User: The target is a BrnT family toxin from Desulfovibrionaceae.

Target sequence: MRFAWDEDKNTSNFYKHGLWLEDAWAVFQGPMTIRVDDRRDYGETRYVALGCLENTIVFLAYALRDGAVRVISMRRANKAERKIYEAEAQV

Starting nanobody sequence: QVQLQESGGGLVQPGGSLRLSCAASGSTISSYALGWYRQAPGKQRELVAAIISERKLYYADSVKGRFTISRDNAKNTVYLQMNSLKPEDTAVYYCTAMNRAERLLYWGQGTQVTVSS

Advisor: All structures and changes in binding described here are predicted, not measured.

User: With residues numbered sequentially along each chain, would the binder bind better or worse after I52K/T96D/L105Y?

Advisor: In CDR2, I52 rests against target D8, T11, S12 and Y15. In CDR3, T96 hydrogen-bonds to target Y15, and L105 touches target F14 and Y15. The variant is predicted to bind far worse, with no reliable placement. Burying charges around that tyrosine may be costly, but no mutation is isolated.

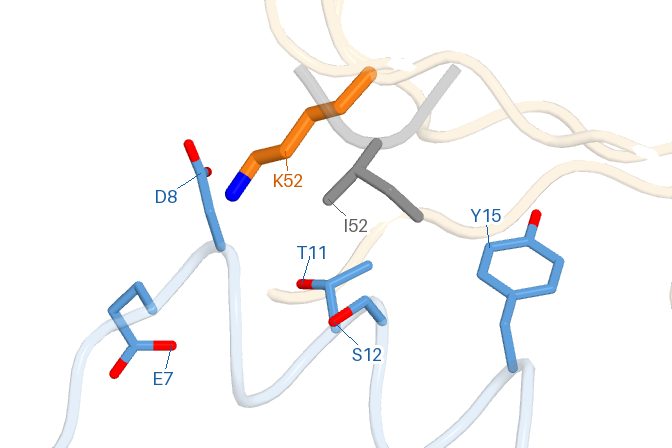
I52K overlaid on the earlier pose, with the old side chain gray, the new one orange, and target E7, D8, T11, S12 and Y15 blue. Only one of the repeated predictions is pictured each time, with dashes for its possible hydrogen bonds; the text goes by what most predictions agree on, which may be fewer bonds.

User: Explain briefly how A33Q/I52A/R100S changes binding.

Advisor: Besides shortening I52, it replaces CDR1's A33, which touches target Y15 and forms a backbone hydrogen bond with it, and CDR3's R100, which bonds to target E7, D8 and T11. It severely erodes predicted binding, leaving the pose uncertain. Lost contacts and crowding by glutamine could both contribute.

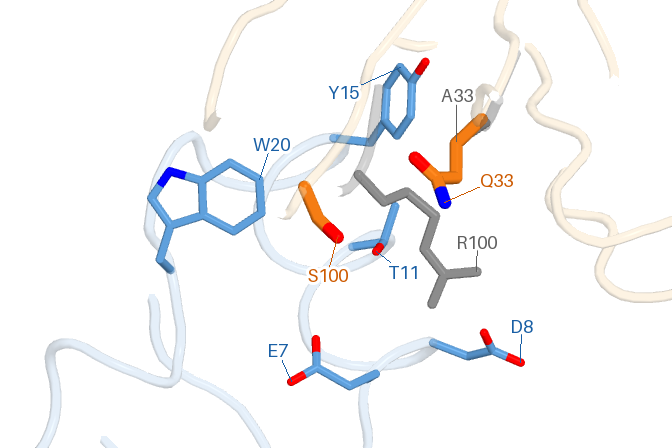
R100S and A33Q overlaid on the earlier pose, near target E7, D8, T11, Y15 and W20.

User: What consequence does R55T have for binding?

Advisor: R55, in CDR2, has no lasting contact with the target. Predicted binding is about unchanged, so the starting design stays. Threonine makes no steady contact either, and binder R103 loses its salt bridge to target E7 at little apparent cost.

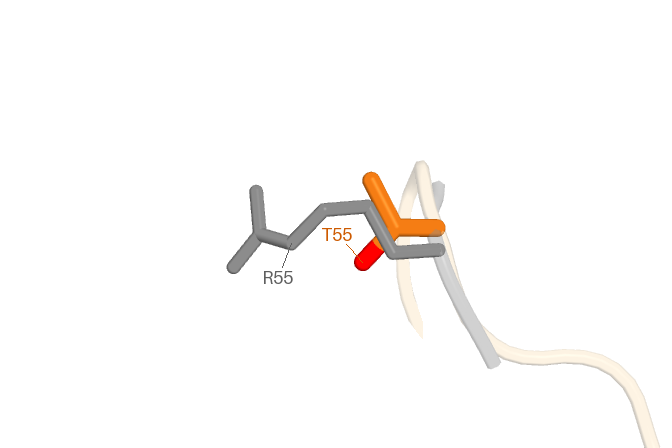
R55T, with no target residue near enough to draw.

User: Would the I52S variant lose grip on the target?

Advisor: This changes only the isoleucine lying across target D8, T11, S12 and Y15. Yes, its modelled grip loosens greatly, and no convincing complex emerges. Small, polar serine probably cannot cover that helix face as isoleucine does.

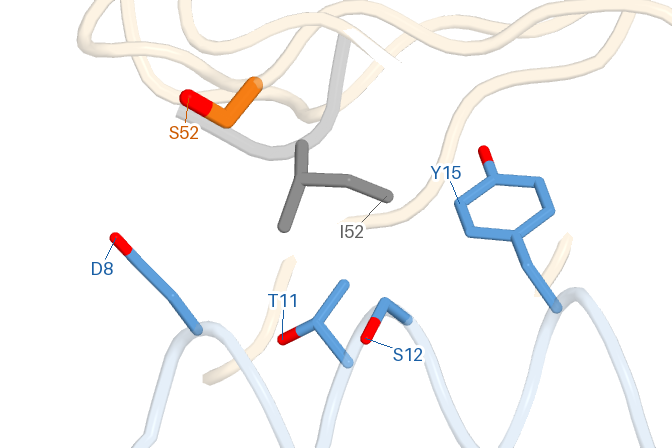
I52S overlaid on the earlier pose, beside target D8, T11, S12 and Y15.

User: Would binding be better or worse after M98Y?

Advisor: M98, in CDR3, nestles against target F14, Y15 and W20. Binding is predicted to be far worse, without a dependable pose. This aromatic patch may accommodate a flexible chain but lack room for a rigid ring.

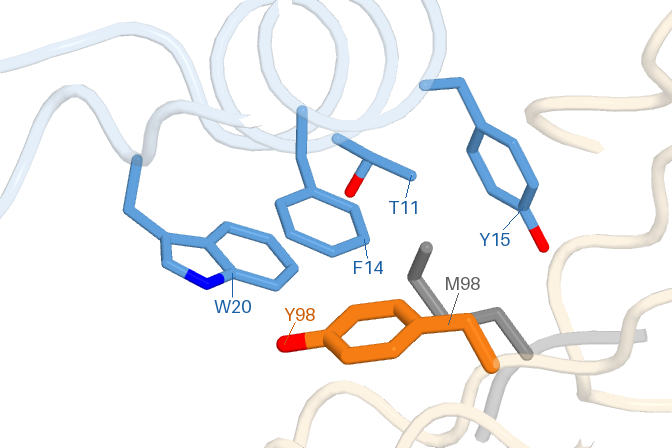
M98Y among target T11, F14, Y15 and W20.

User: How does E102L change binding?

Advisor: E102 sits in CDR3 without consistently touching the target. The mutation boosts predicted binding and is carried forward in the best design so far. Leucine has no steady partner either, so contacts do not explain the gain.

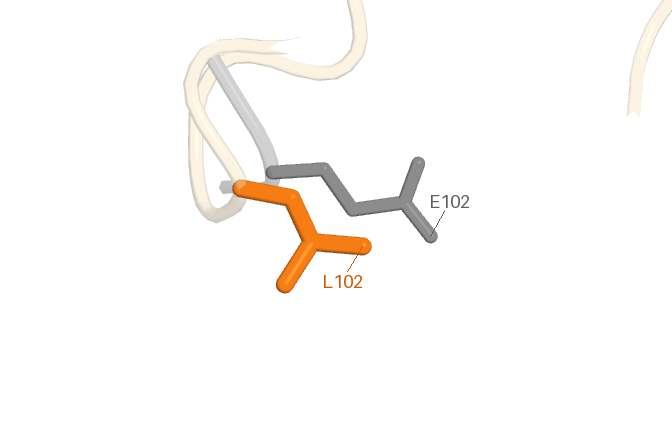
E102L, with no target residue close enough to show.

User: What does I52P/S53G/Y58F do to binding?

Advisor: All lie in CDR2: I52 covers the target helix, S53 hydrogen-bonds to target D8, and Y58 leans on target K16. Computed binding becomes much weaker than for the best design so far, with no clear docking position. Proline beside glycine may reshape the loop, besides removing useful side chains.

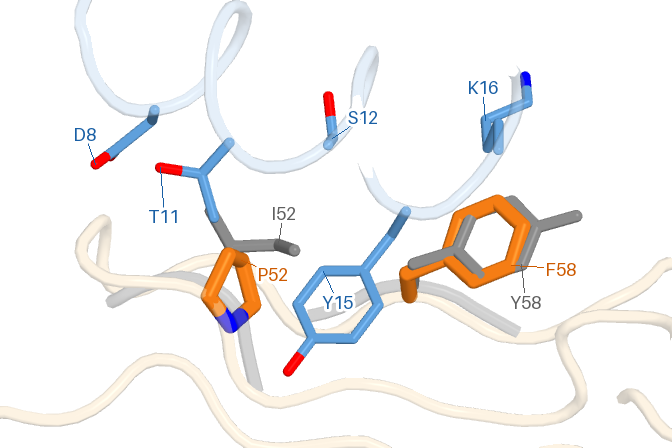
I52P and Y58F overlaid on the earlier pose, with target D8, T11, S12, Y15 and K16.

User: Would I52W/Y58D/R100K cost the binder its grip?

Advisor: I52 and Y58 hold those same contacts, while R100 touches target T11 and forms a salt bridge with target D8. Yes, the predicted grip loosens sharply, and the arrangement is unresolved. Tryptophan may be too bulky at 52, though this design alone cannot separate the mutations.

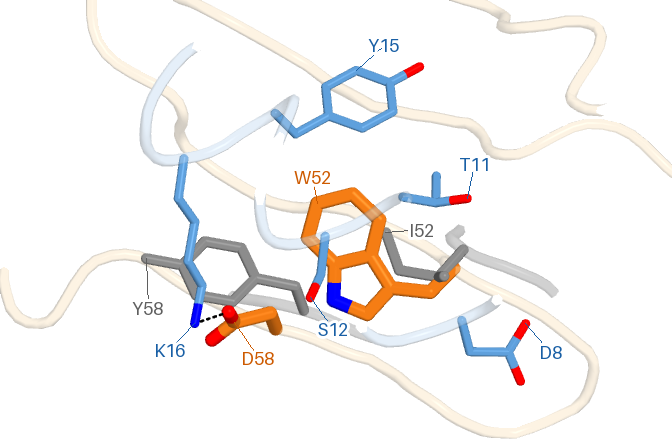
I52W and Y58D beside target D8, T11, S12, Y15 and K16.

User: Would the nanobody bind better or worse with S53A/R103S?

Advisor: S53 bonds to target D8, while R103, in CDR3, rests on target W20 and pairs with target E7 and E22. The prediction is far worse binding, with no trustworthy pose. Losing both a hydroxyl and a positive charge probably leaves this acidic surface poorly matched.

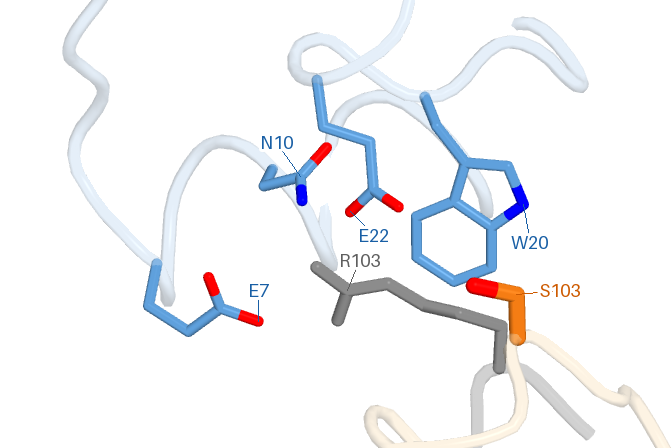
R103S overlaid on the earlier pose, near target E7, N10, W20 and E22.

User: Explain how Y58E/M98L changes binding.

Advisor: Y58 lies against target K16, and M98 against target T11, F14, Y15 and W20. The pair boosts modelled binding and joins E102L in the best design so far. E58 touches and hydrogen-bonds to target S12, while L98 keeps the aromatic contacts. Binder A50 now meets target Y15, and binder R100 switches its salt bridge from target D8 to E7. The new hydrogen bond or a snugger fit by leucine could be responsible.

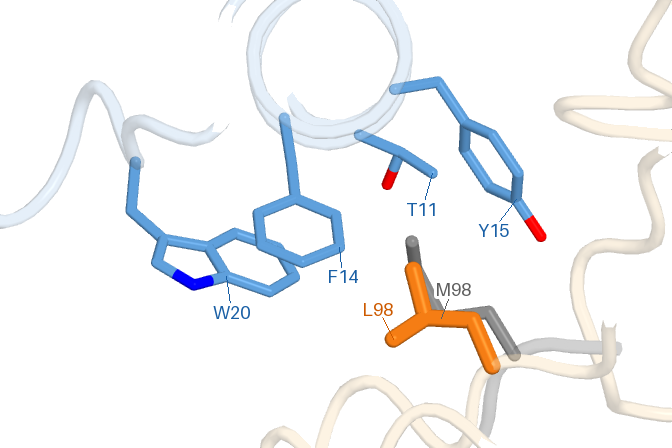
M98L against target T11, F14, Y15 and W20.

User: What consequence does I52S have in this new background?

Advisor: I52 still spans target D8, T11, S12 and Y15. Predicted binding again becomes much weaker. Serine makes no persistent contact, and binder A33, L47 and S53 lose interactions with target Y15, K16 and D8, respectively. A new salt bridge from binder K56 to target D8 does not compensate. Isoleucine seems to help seat the surrounding interface.

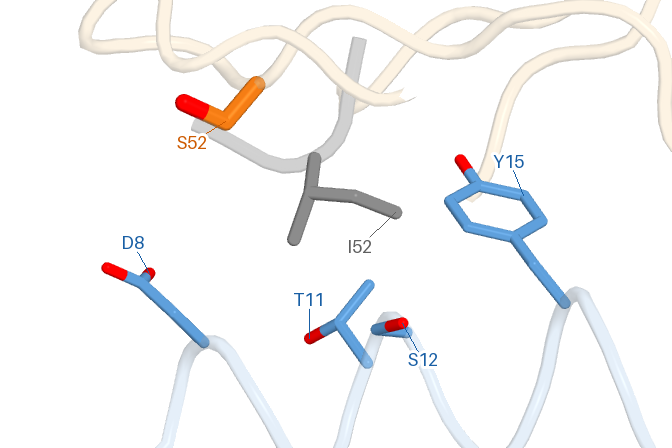
I52S with target D8, T11, S12 and Y15.

User: If L98E/R100G were made, would it lose grip?

Advisor: L98 sits against target F14, Y15 and W20, and R100 pairs with target E7. Yes, its grip is expected to loosen greatly, and the binder has no settled placement. Putting a charge against aromatic rings while deleting a salt bridge is the likely problem.

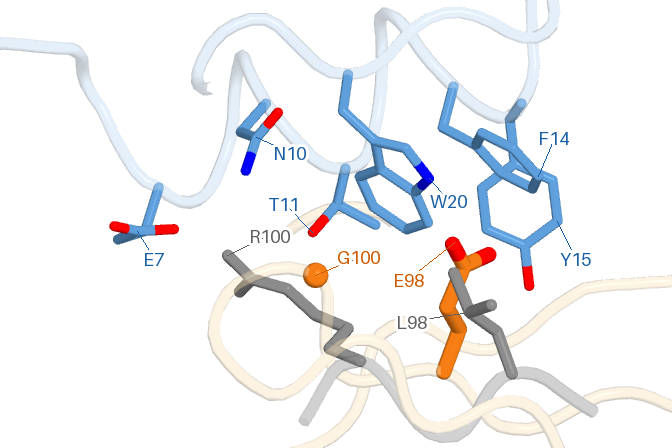
L98E and R100G near target E7, T11, F14, Y15 and W20.

User: Is binding better or worse after S53G alone?

Advisor: S53 supplies a hydrogen bond to target D8. Predicted binding is worse. Glycine only grazes D8, suggesting that the serine hydroxyl is useful, although added loop flexibility could also matter.

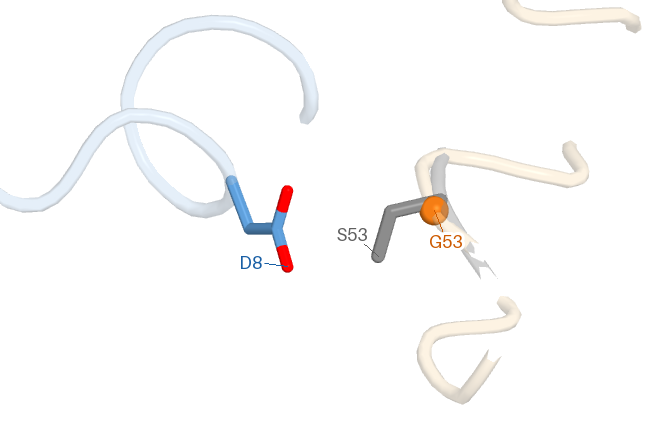
S53G beside target D8.

User: How does G35V/T96V/L98N change binding?

Advisor: G35, in CDR1, just brushes target Y15, T96 hydrogen-bonds to it, and L98 covers the aromatic patch. The combination badly erodes computed binding and yields no credible pose. V35 may crowd the tyrosine, V96 lacks the bonding hydroxyl, and N98 is polar, so any could contribute.

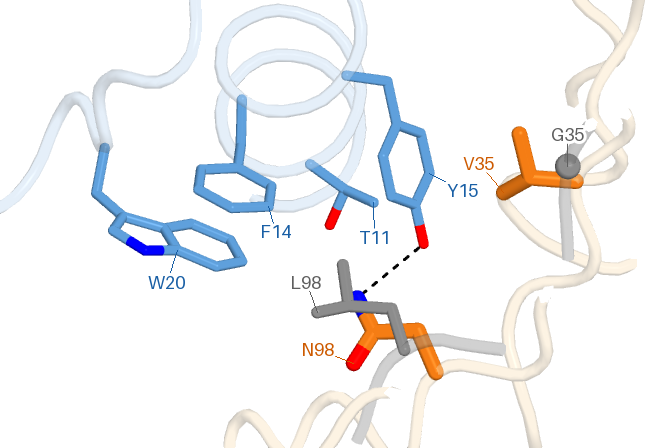
L98N and G35V with target T11, F14, Y15 and W20.

User: What consequence does L98Q have by itself?

Advisor: The leucine contacts target F14, Y15 and W20. Binding is predicted to become far weaker, with no well-defined complex. Glutamine is roughly the size of leucine and methionine, so its polarity is the likely fault. Together with M98Y, this suggests a need for a medium-sized, nonpolar side chain.

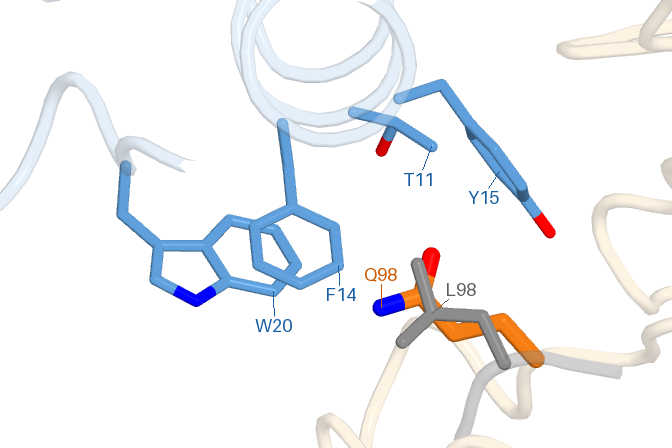
L98Q among target T11, F14, Y15 and W20.

User: Would the L34F/L105Y variant lose grip?

Advisor: L34, in CDR1, scarcely reaches target Y15, while L105 lies against target F14 and Y15. Yes, the modelled grip loosens greatly. F34 makes a backbone hydrogen bond to Y15 and Y105 retains both contacts, but binder T96 loses its bond to Y15. The larger rings may disturb how that tyrosine sits, though neither is tested alone.

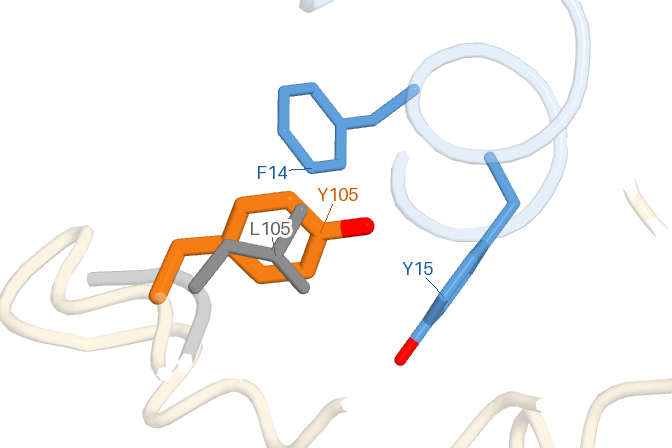
L105Y beside target F14 and Y15.

User: Would the binder do better or worse after A33P/E58D/R100K?

Advisor: A33 touches and bonds to target Y15, E58 does likewise with target S12, and R100 pairs with target E7. Predicted binding is better, making this the best design so far. P33 keeps the Y15 interactions and also reaches target T11. D58 retains the S12 hydrogen bond, and K100 lies along E7, keeping the salt bridge and adding a hydrogen bond to T11. Closer engagement of T11 may explain the gain, but the credit cannot be divided. Since D58 and K100 are tolerated here, tryptophan becomes the likelier culprit in I52W/Y58D/R100K, although the background differs.

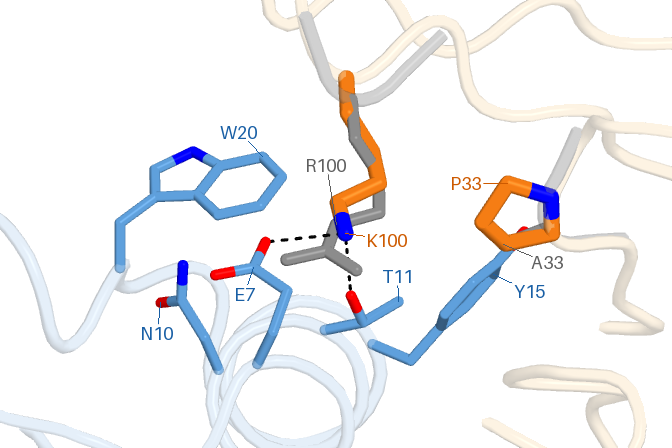
R100K and A33P near target E7, N10, T11, Y15 and W20.

User: How does T28S/S31T/A101S change binding?

Advisor: T28 and S31 in CDR1, and A101 in CDR3, have no stable target contacts. The mutations leave predicted binding about as it is and are not kept. Their replacements also stay clear, which probably explains why such mild swaps matter little.

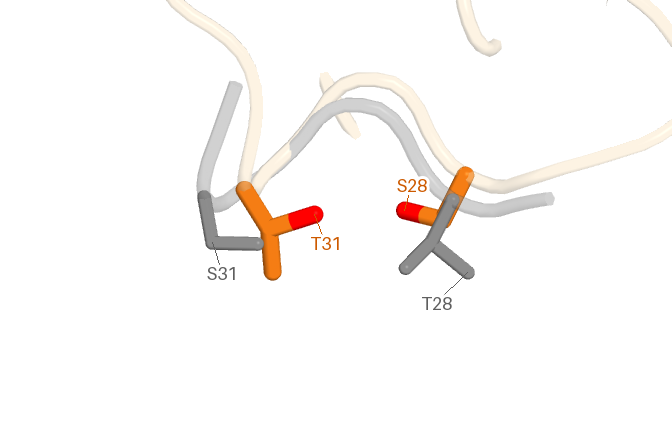
T28S and S31T, with no target residue within drawing range.

User: Which design is best overall?

Advisor: It is the one carrying A33P/Y58D/M98L/R100K/E102L. It is predicted to bind far better than the start, with moderate confidence in the modelled interface.

Its sequence is: QVQLQESGGGLVQPGGSLRLSCAASGSTISSYPLGWYRQAPGKQRELVAAIISERKLDYADSVKGRFTISRDNAKNTVYLQMNSLKPEDTAVYYCTALNKALRLLYWGQGTQVTVSS

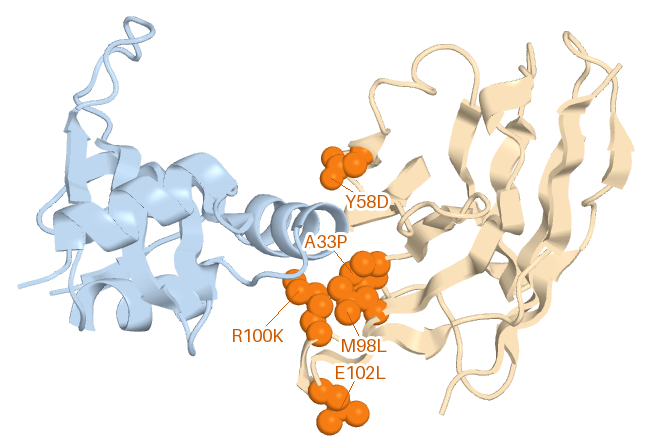
The whole final complex, with the target pale blue, the binder pale orange, and side chains that differ from the start as orange spheres.

User: What does this target want from a binder?

Advisor: The predictions favor a close-fitting pocket around target Y15. Binder P33, Y37, L47, A50, I52, L98 and L105 surround it, with hydrogen bonds from Y37, T96 and the backbone at 33. The clearest preferences are isoleucine at 52, across the target helix, and leucine or methionine at 98, against target F14, Y15 and W20.

Around that core, they favor short hydrogen-bonding side chains, with binder S53 facing target D8 and binder D58 facing target S12. Positive charges meet the target's acidic residues: in the best design, binder K100 pairs with E7, R103 with E22 and D23, and R55 with D8, although R55 appears dispensable in the starting design. Leucine at binder position 102 is favored for reasons the contacts do not reveal.

The predictions argue against serine at binder position 52, glycine at 53, and glutamine or tyrosine at 98. More tentatively, because those mutations come in groups, they discourage other replacements of I52, removing the positive charges at 100 and 103, and adding charge or large rings around target Y15.